Shaping a nanobody against a bacterial P-II protein

The target is a bacterial member of the P-II family, proteins that help regulate nitrogen metabolism. The binder is a nanobody of 113 residues, numbered sequentially along the chain and not by an antibody scheme.

Target sequence: MYYLIIQLYKENFIDDMLLALTTAGIENGTVVDGVNMDNYLNQRVPLFTGLIPNVGEDSEYCKIISSIIDSKKKAENFLKVLKEADIDFEKDNIGRIVLLPAEILADGME

Starting nanobody: DVQLQASGGGSVQAGGSLRLSCVASQNISNALLLGWYRQVPGSQRERVALIRNSGIEYAGSVEGRFTISRDNAKNSIYLQMNNLKPEDSAVYYCRALLDRTYWGQGTQVTVSS

Predicted complex (target, then binder):
Amino acid sequence: MYYLIIQLYKENFIDDMLLALTTAGIENGTVVDGVNMDNYLNQRVPLFTGLIPNVGEDSEYCKIISSIIDSKKKAENFLKVLKEADIDFEKDNIGRIVLLPAEILADGME
Amino acid sequence: DVQLQASGGGSVQAGGSLRLSCVASQNISNALLLGWYRQVPGSQRERVALIRNSGIEYAGSVEGRFTISRDNAKNSIYLQMNNLKPEDSAVYYCRALLDRTYWGQGTQVTVSS
């Protein structure tokens, strides 16, 4: 079992991610709304304004998508779907995708 | 499976306009990607314009001159091409990425100086 985590620094990609996940056979994920740390510092500590870059393409908000998957192949299929959709996380600074080994202790998602 | 029918190509003088259309045989509202690509003989097919839920993206050589759009009710994708240049001459292909990639048959655009 694996814990798939998608950190979307650019939250406007959320629908693209959800469609790509379902196309790869990944279901029952969760989406968490958040604020990018750099934007959070600028808002809460005004003295930091201008010290942290805030360019016009950077989003104030982010999303975290997480799902449990039963194989690395599903993660590989997901990455393949992103490539076919011309979505490049590194080139476009979209965020980060992480895969962690996991053990389910209780499962109420069936 | 999904069939894409491209049309609207033709011959035009430089500075002219054309509107390409692509009709899908099935619903494309949930497509991961809709787009237009072009190919000149002897070259690889290149991206012209894309629609994703995240937004619209254009090749730098066509930005400001071309406009991609969709009409989900008609299962259609459009490419409005304004201020055409001879280097825009190519076969234009529409694409829909659903469960897999589907391509239209292509429509020839020829721009004479």

The site on the target combines helical residues (D15, D16, L19, A20, T23, V81, E84 and A85) with loop residues (N12, F13, D86, I87 and D92). It is an acidic surface with hydrophobic side chains mixed in.

Every structure and outcome here comes from computation, and none has been measured in the lab. A script picks the replacements, all in the nanobody, and each mutant is built on and compared with the incumbent, the best design up to that point. The first incumbent is the starting nanobody, which cannot be placed on the target with any confidence.

Q: What do L32Y in CDR1 and L97Y in CDR3 do together?

A: The mutant is a poorer predicted binder. Both leucines become larger aromatic residues with a polar tip, but the nanobody has no reliable placement before or after, so there are no contacts to explain the drop.

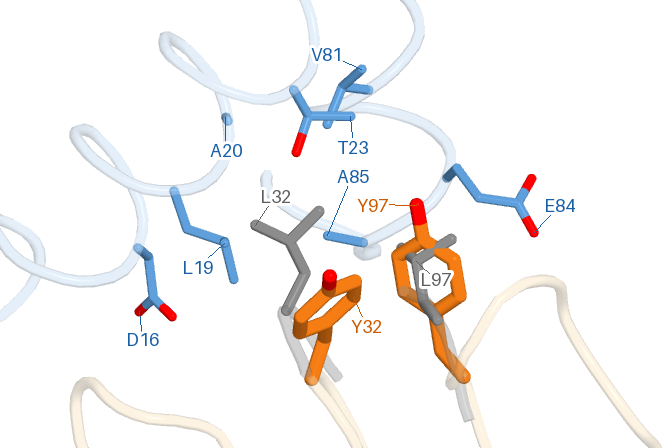
L32Y and L97Y near target D16, L19, A20, T23, V81, E84 and A85, with old side chains in gray, new ones in orange and target residues in blue. In every panel, a dashed line is a polar contact in that particular model; only those that persist from model to model count as bonds in the text.

Q: How does the CDR3 pair R95K and L97I fare?

A: It makes a far better predicted binder, and both replacements are carried forward. A definite pose emerges where there was none. The binder's K95 hydrogen bonds to the backbone of target E84, while I97 rests against target E84 and A85. Lysine keeps the positive charge on a slimmer tip, and isoleucine branches closer to the backbone than leucine. Either could improve the fit, and this mutant cannot separate them.

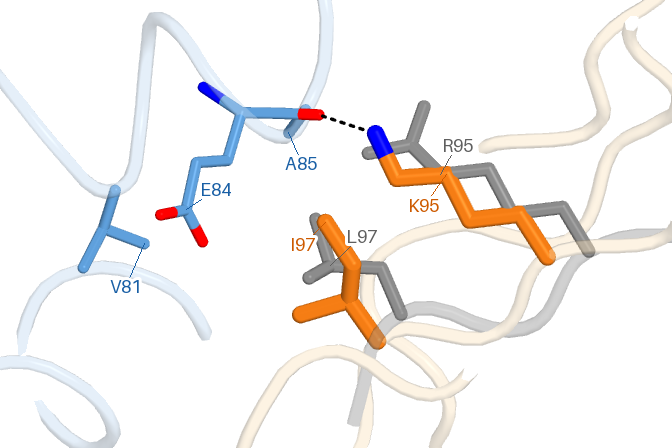
R95K and L97I beside target V81, E84 and A85.

Q: What happens with R52Q in CDR2?

A: The result is a much poorer predicted binder. In the incumbent, R52 forms a salt bridge with target D16, hydrogen bonds to the target backbone at A85 and D86, and lies against D16 and I87. With glutamine, the pose is no longer dependable. Glutamine can donate hydrogen bonds, but it is shorter and neutral, and probably cannot tie these parts of the site together.

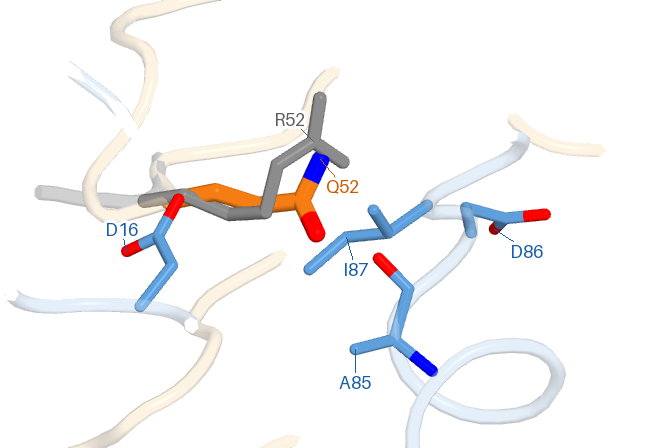
R52Q, laid onto the earlier design's pose, with target D16, A85, D86 and I87.

Q: And L32F in CDR1?

A: This is a far poorer predicted binder. The binder's L32 nestles among target D16, L19, A20 and A85, whereas the phenylalanine mutant has no trustworthy placement. Both side chains are hydrophobic, so the likely problem is shape: a broad, rigid ring may not fit where leucine does.

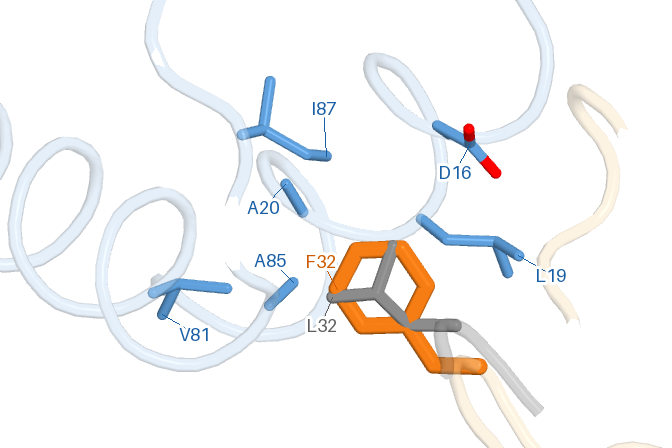
L32F among target D16, L19, A20, V81, A85 and I87.

Q: What comes of reversing a CDR2 charge with E57K?

A: The mutant is a better predicted binder and becomes the incumbent. The binder's E57 sat near target D92, negative against negative, and K57 instead forms salt bridges with target D86 and D92. An unfavorable approach between the binder's framework R47 and target K91 also disappears. Trading repulsion for attraction beside this acidic loop plausibly explains the gain.

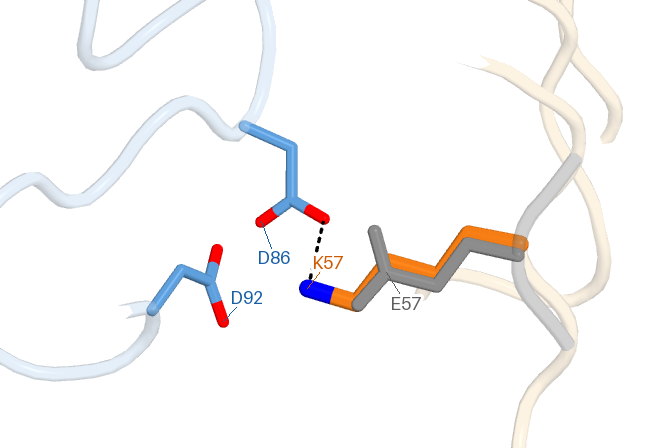
E57K with target D86 and D92.

Q: How does I97V in CDR3 compare?

A: It is a poorer predicted binder. Valine is one carbon smaller and only grazes target E84 and A85, where isoleucine sat firmly. Elsewhere, the binder's K57 loses its salt bridge to target D86, and its L98 loses a backbone hydrogen bond to target T23. The binder's R47 gains contact with target D86 but again approaches target K91. Isoleucine's extra reach seems to help seat the wider interface.

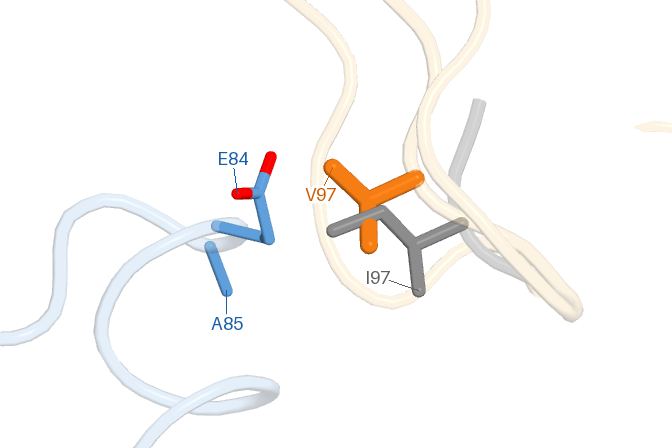
I97V next to target E84 and A85.

Q: What about R52G in CDR2 combined with I97M in CDR3?

A: Together they give a much poorer predicted binder, with no settled pose. Glycine removes the side chain that reached target D16, A85, D86 and I87, while methionine puts a flexible chain where isoleucine met target E84 and A85. Given R52Q, losing the arginine could be enough, though methionine's share is unknown.

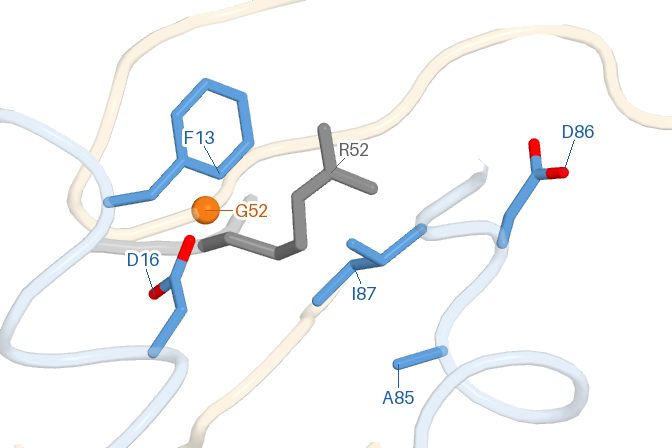
R52G with target F13, D16, A85, D86 and I87.

Q: What does N53P do in CDR2?

A: It yields a better predicted binder, and the proline stays in the new incumbent. The binder's N53 touched target D15 and made a backbone hydrogen bond to target D16. Proline has no backbone NH to donate, and that bond goes, but its ring lies against both D15 and D16. The added packing, perhaps with a stiffer loop, appears to outweigh the lost bond.

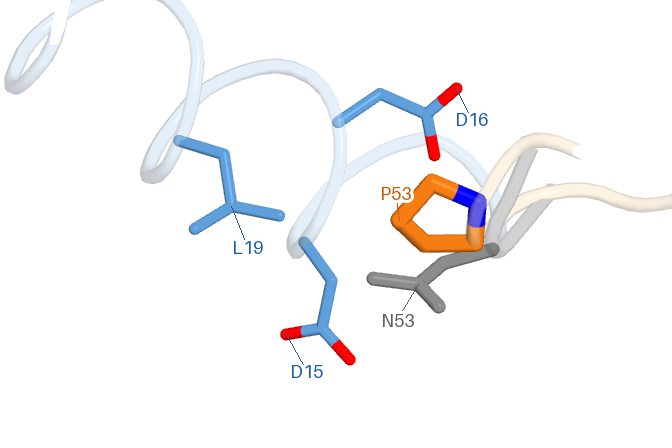
N53P beside target D15, D16 and L19.

Q: Where does R52D in CDR2 leave the design?

A: It leaves a far poorer predicted binder whose placement is uncertain. Arginine's salt bridge to target D16, its bonds to the target's A85 and D86 backbone and its contact with target I87 have no dependable counterpart. Aspartate is short and brings negative charge to an acidic surface, though neutral glutamine also fares badly, so repulsion need not be the whole cause.

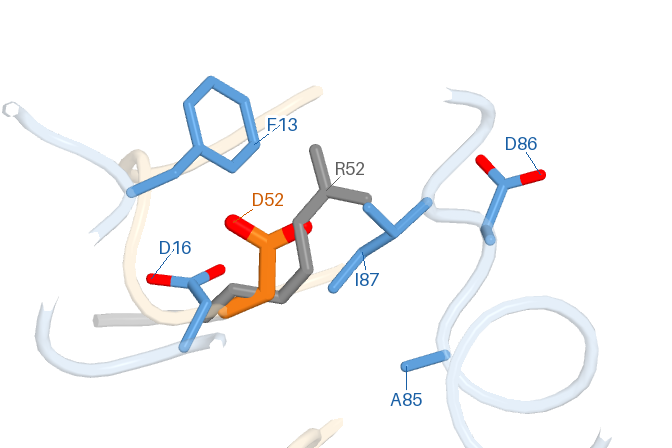
R52D, laid onto the earlier design's pose, with target F13, D16, A85, D86 and I87.

Q: What is the effect of L50I in CDR2 with K95T in CDR3?

A: The mutant is about level with the incumbent as a predicted binder, and neither replacement is kept. The binder's I50 leans on target D86 just as leucine did. T95 gives up lysine's hydrogen bond to the backbone of target E84 and finds no lasting partner. That bond looks dispensable here, unless I50 is offsetting its loss.

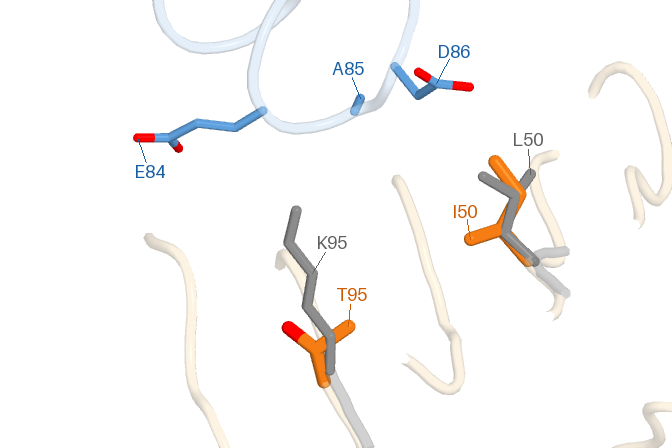
L50I and K95T with target E84, A85 and D86.

Q: What does L33F change in CDR1?

A: Predicted binding is essentially unchanged, so the incumbent stays. Phenylalanine meets target A85 as leucine did. Unlike the neighboring binder position 32, this one seems to have room for a ring, although the extra bulk finds no new partner.

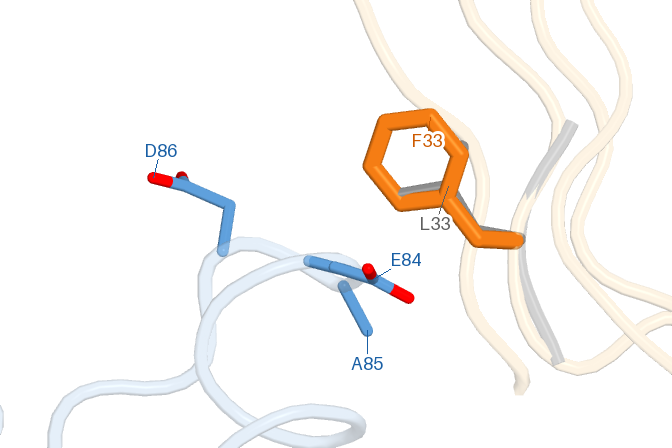
L33F near target E84, A85 and D86.

Q: And the smaller L33A at the same position?

A: It is neither a better nor a poorer predicted binder, and is not kept. Alanine still reaches target A85, with some rearrangement nearby. The binder's L50 shifts from target D86 to A85, and its K57 comes to lie against D86. Its R52 loses the salt bridge to target D16 and the contact with I87, which suggests that arginine's value does not rest on that salt bridge alone.

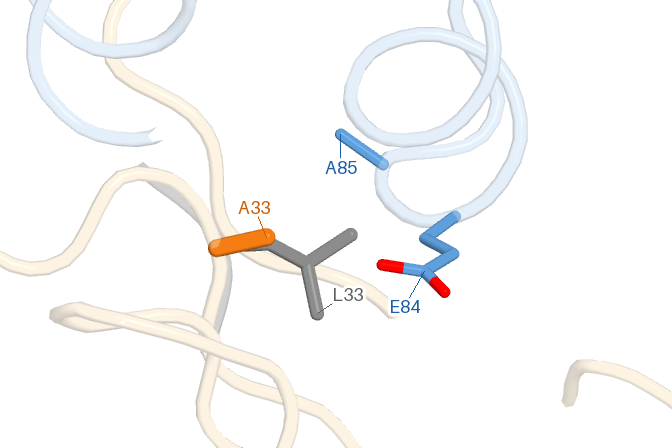
L33A near target E84 and A85.

Q: How does R52Y in CDR2 turn out?

A: The mutant is a much poorer predicted binder and cannot be reliably placed. Tyrosine is large and can hydrogen bond, but it is neutral and rigid. It probably cannot mimic the way arginine's flexible chain and multi-donor tip engage target D16, the A85 and D86 backbone, and I87.

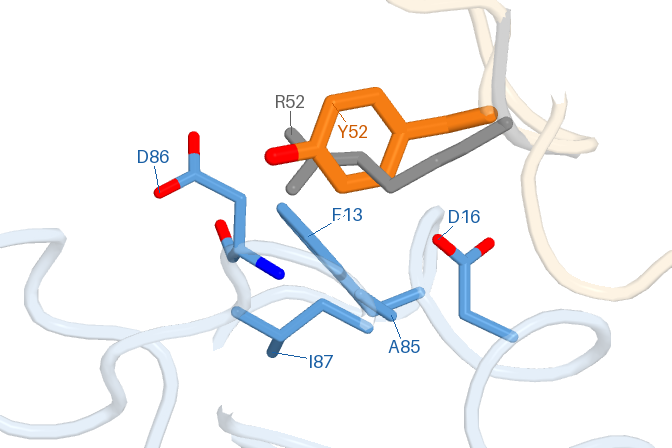
R52Y, laid onto the earlier design's pose, with target F13, D16, A85, D86 and I87.

Q: What follows from L50F and P53G, both in CDR2?

A: A far poorer predicted binder results. The binder's F50 still contacts target D86. G53 regains the backbone hydrogen bond to target D16 but gives up proline's packing against D15 and D16. The binder's R52 gains packing with D16, while its K57 loses the salt bridge to D86. A looser loop, a bulky ring or both could be responsible.

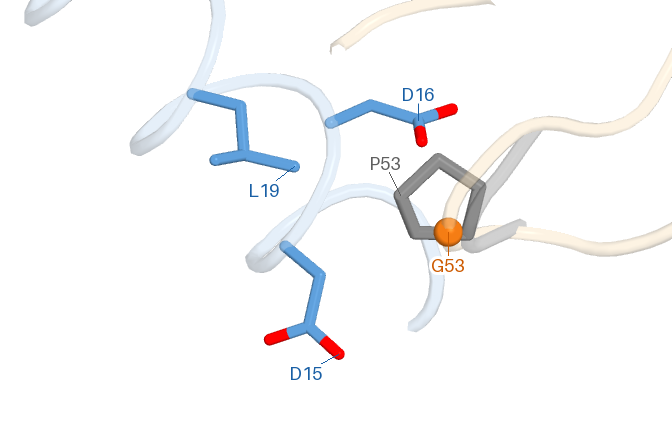
P53G beside target D15, D16 and L19.

Q: What about N30F in CDR1 with K57R in CDR2?

A: As a predicted binder it roughly matches the incumbent, which remains in place. Binder position 30 only brushes target L19, whether it holds asparagine or phenylalanine. K57, which in this incumbent pairs with target D86, gives way to an arginine that pairs with target D92. Either positive residue seems able to find an acidic partner in this loop.

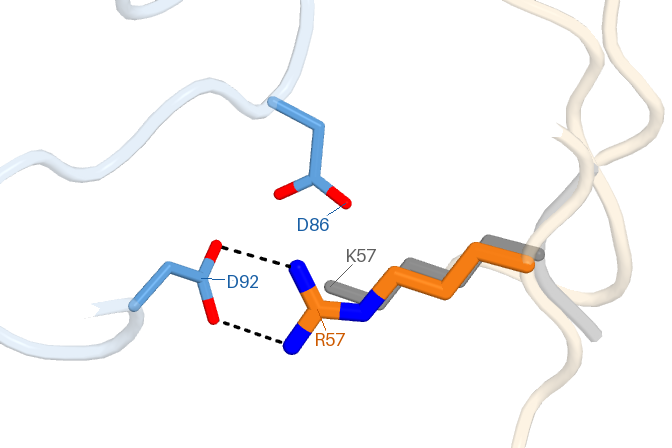
K57R with target D86 and D92.

Q: How do K57D in CDR2 and K95R in CDR3 fare together?

A: They make a poorer predicted binder. The binder's D57 replaces a salt bridge to target D86 with a like-charge encounter, and its R52 loses the hydrogen bond to the D86 backbone. R95 keeps the bond to the backbone of target E84 and adds packing there. The charge reversal is the likelier culprit, in keeping with E57K, though it is not tested alone here.

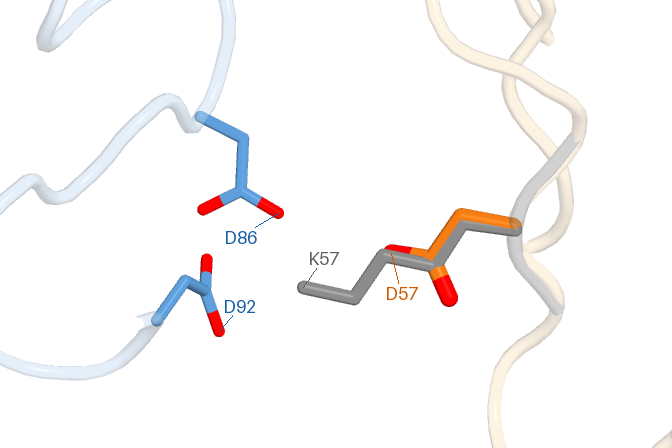
K57D with target D86 and D92.

Q: What does L32S do in CDR1?

A: This mutant is a much poorer predicted binder. Leucine's packing against target D16, L19, A20 and A85 shrinks to glancing contact with L19, A20 and T23, and the binder's R52 loses its salt bridge to D16. Small, polar serine probably leaves this hydrophobic patch underfilled. Together with L32F, that points to a need for a mid-sized aliphatic side chain.

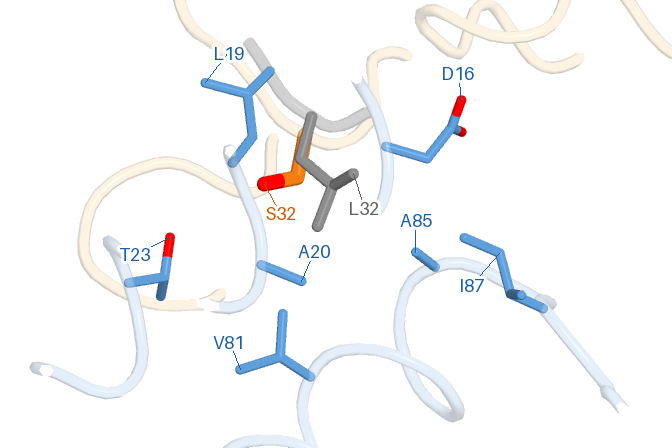
L32S among target D16, L19, A20, T23, V81, A85 and I87.

The best design overall carries N53P, E57K, R95K and L97I. It is a far better predicted binder than the starting nanobody, and its interface is modelled with confidence.

Final nanobody: DVQLQASGGGSVQAGGSLRLSCVASQNISNALLLGWYRQVPGSQRERVALIRPSGIKYAGSVEGRFTISRDNAKNSIYLQMNNLKPEDSAVYYCKAILDRTYWGQGTQVTVSS

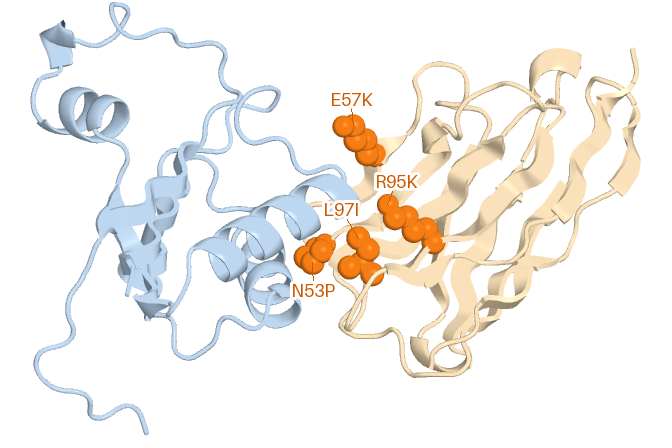
The whole final complex, with the target in pale blue, the binder in pale orange and side chains that differ from the start as orange spheres.

So what does this target want? The predictions most strongly favor arginine at binder position 52, spanning target D16 and the backbone of A85 and D86, and leucine at 32, against target D16, L19, A20 and A85. They also favor isoleucine at 97 against target E84 and A85, proline at 53 against target D15 and D16, and a positive residue at 57 facing target D86 or D92.

Other binder contacts in the final model are never varied directly. R47 forms a salt bridge with target D86, S54 touches target F13 and hydrogen bonds to D16, L98 bonds through its backbone to target T23, and T101 hydrogen bonds to target E84. Binder position 33 tolerates both smaller and larger hydrophobic residues, and 30 and 95 appear forgiving, though they change only alongside other replacements.

The predictions argue against replacing the binder's R52, putting a ring or a small polar residue at 32, trimming I97 to valine, or placing an acidic residue at 57. They favor positive charge that can reach the target's acidic loop and D16, supported by closely fitted aliphatic side chains against its helices.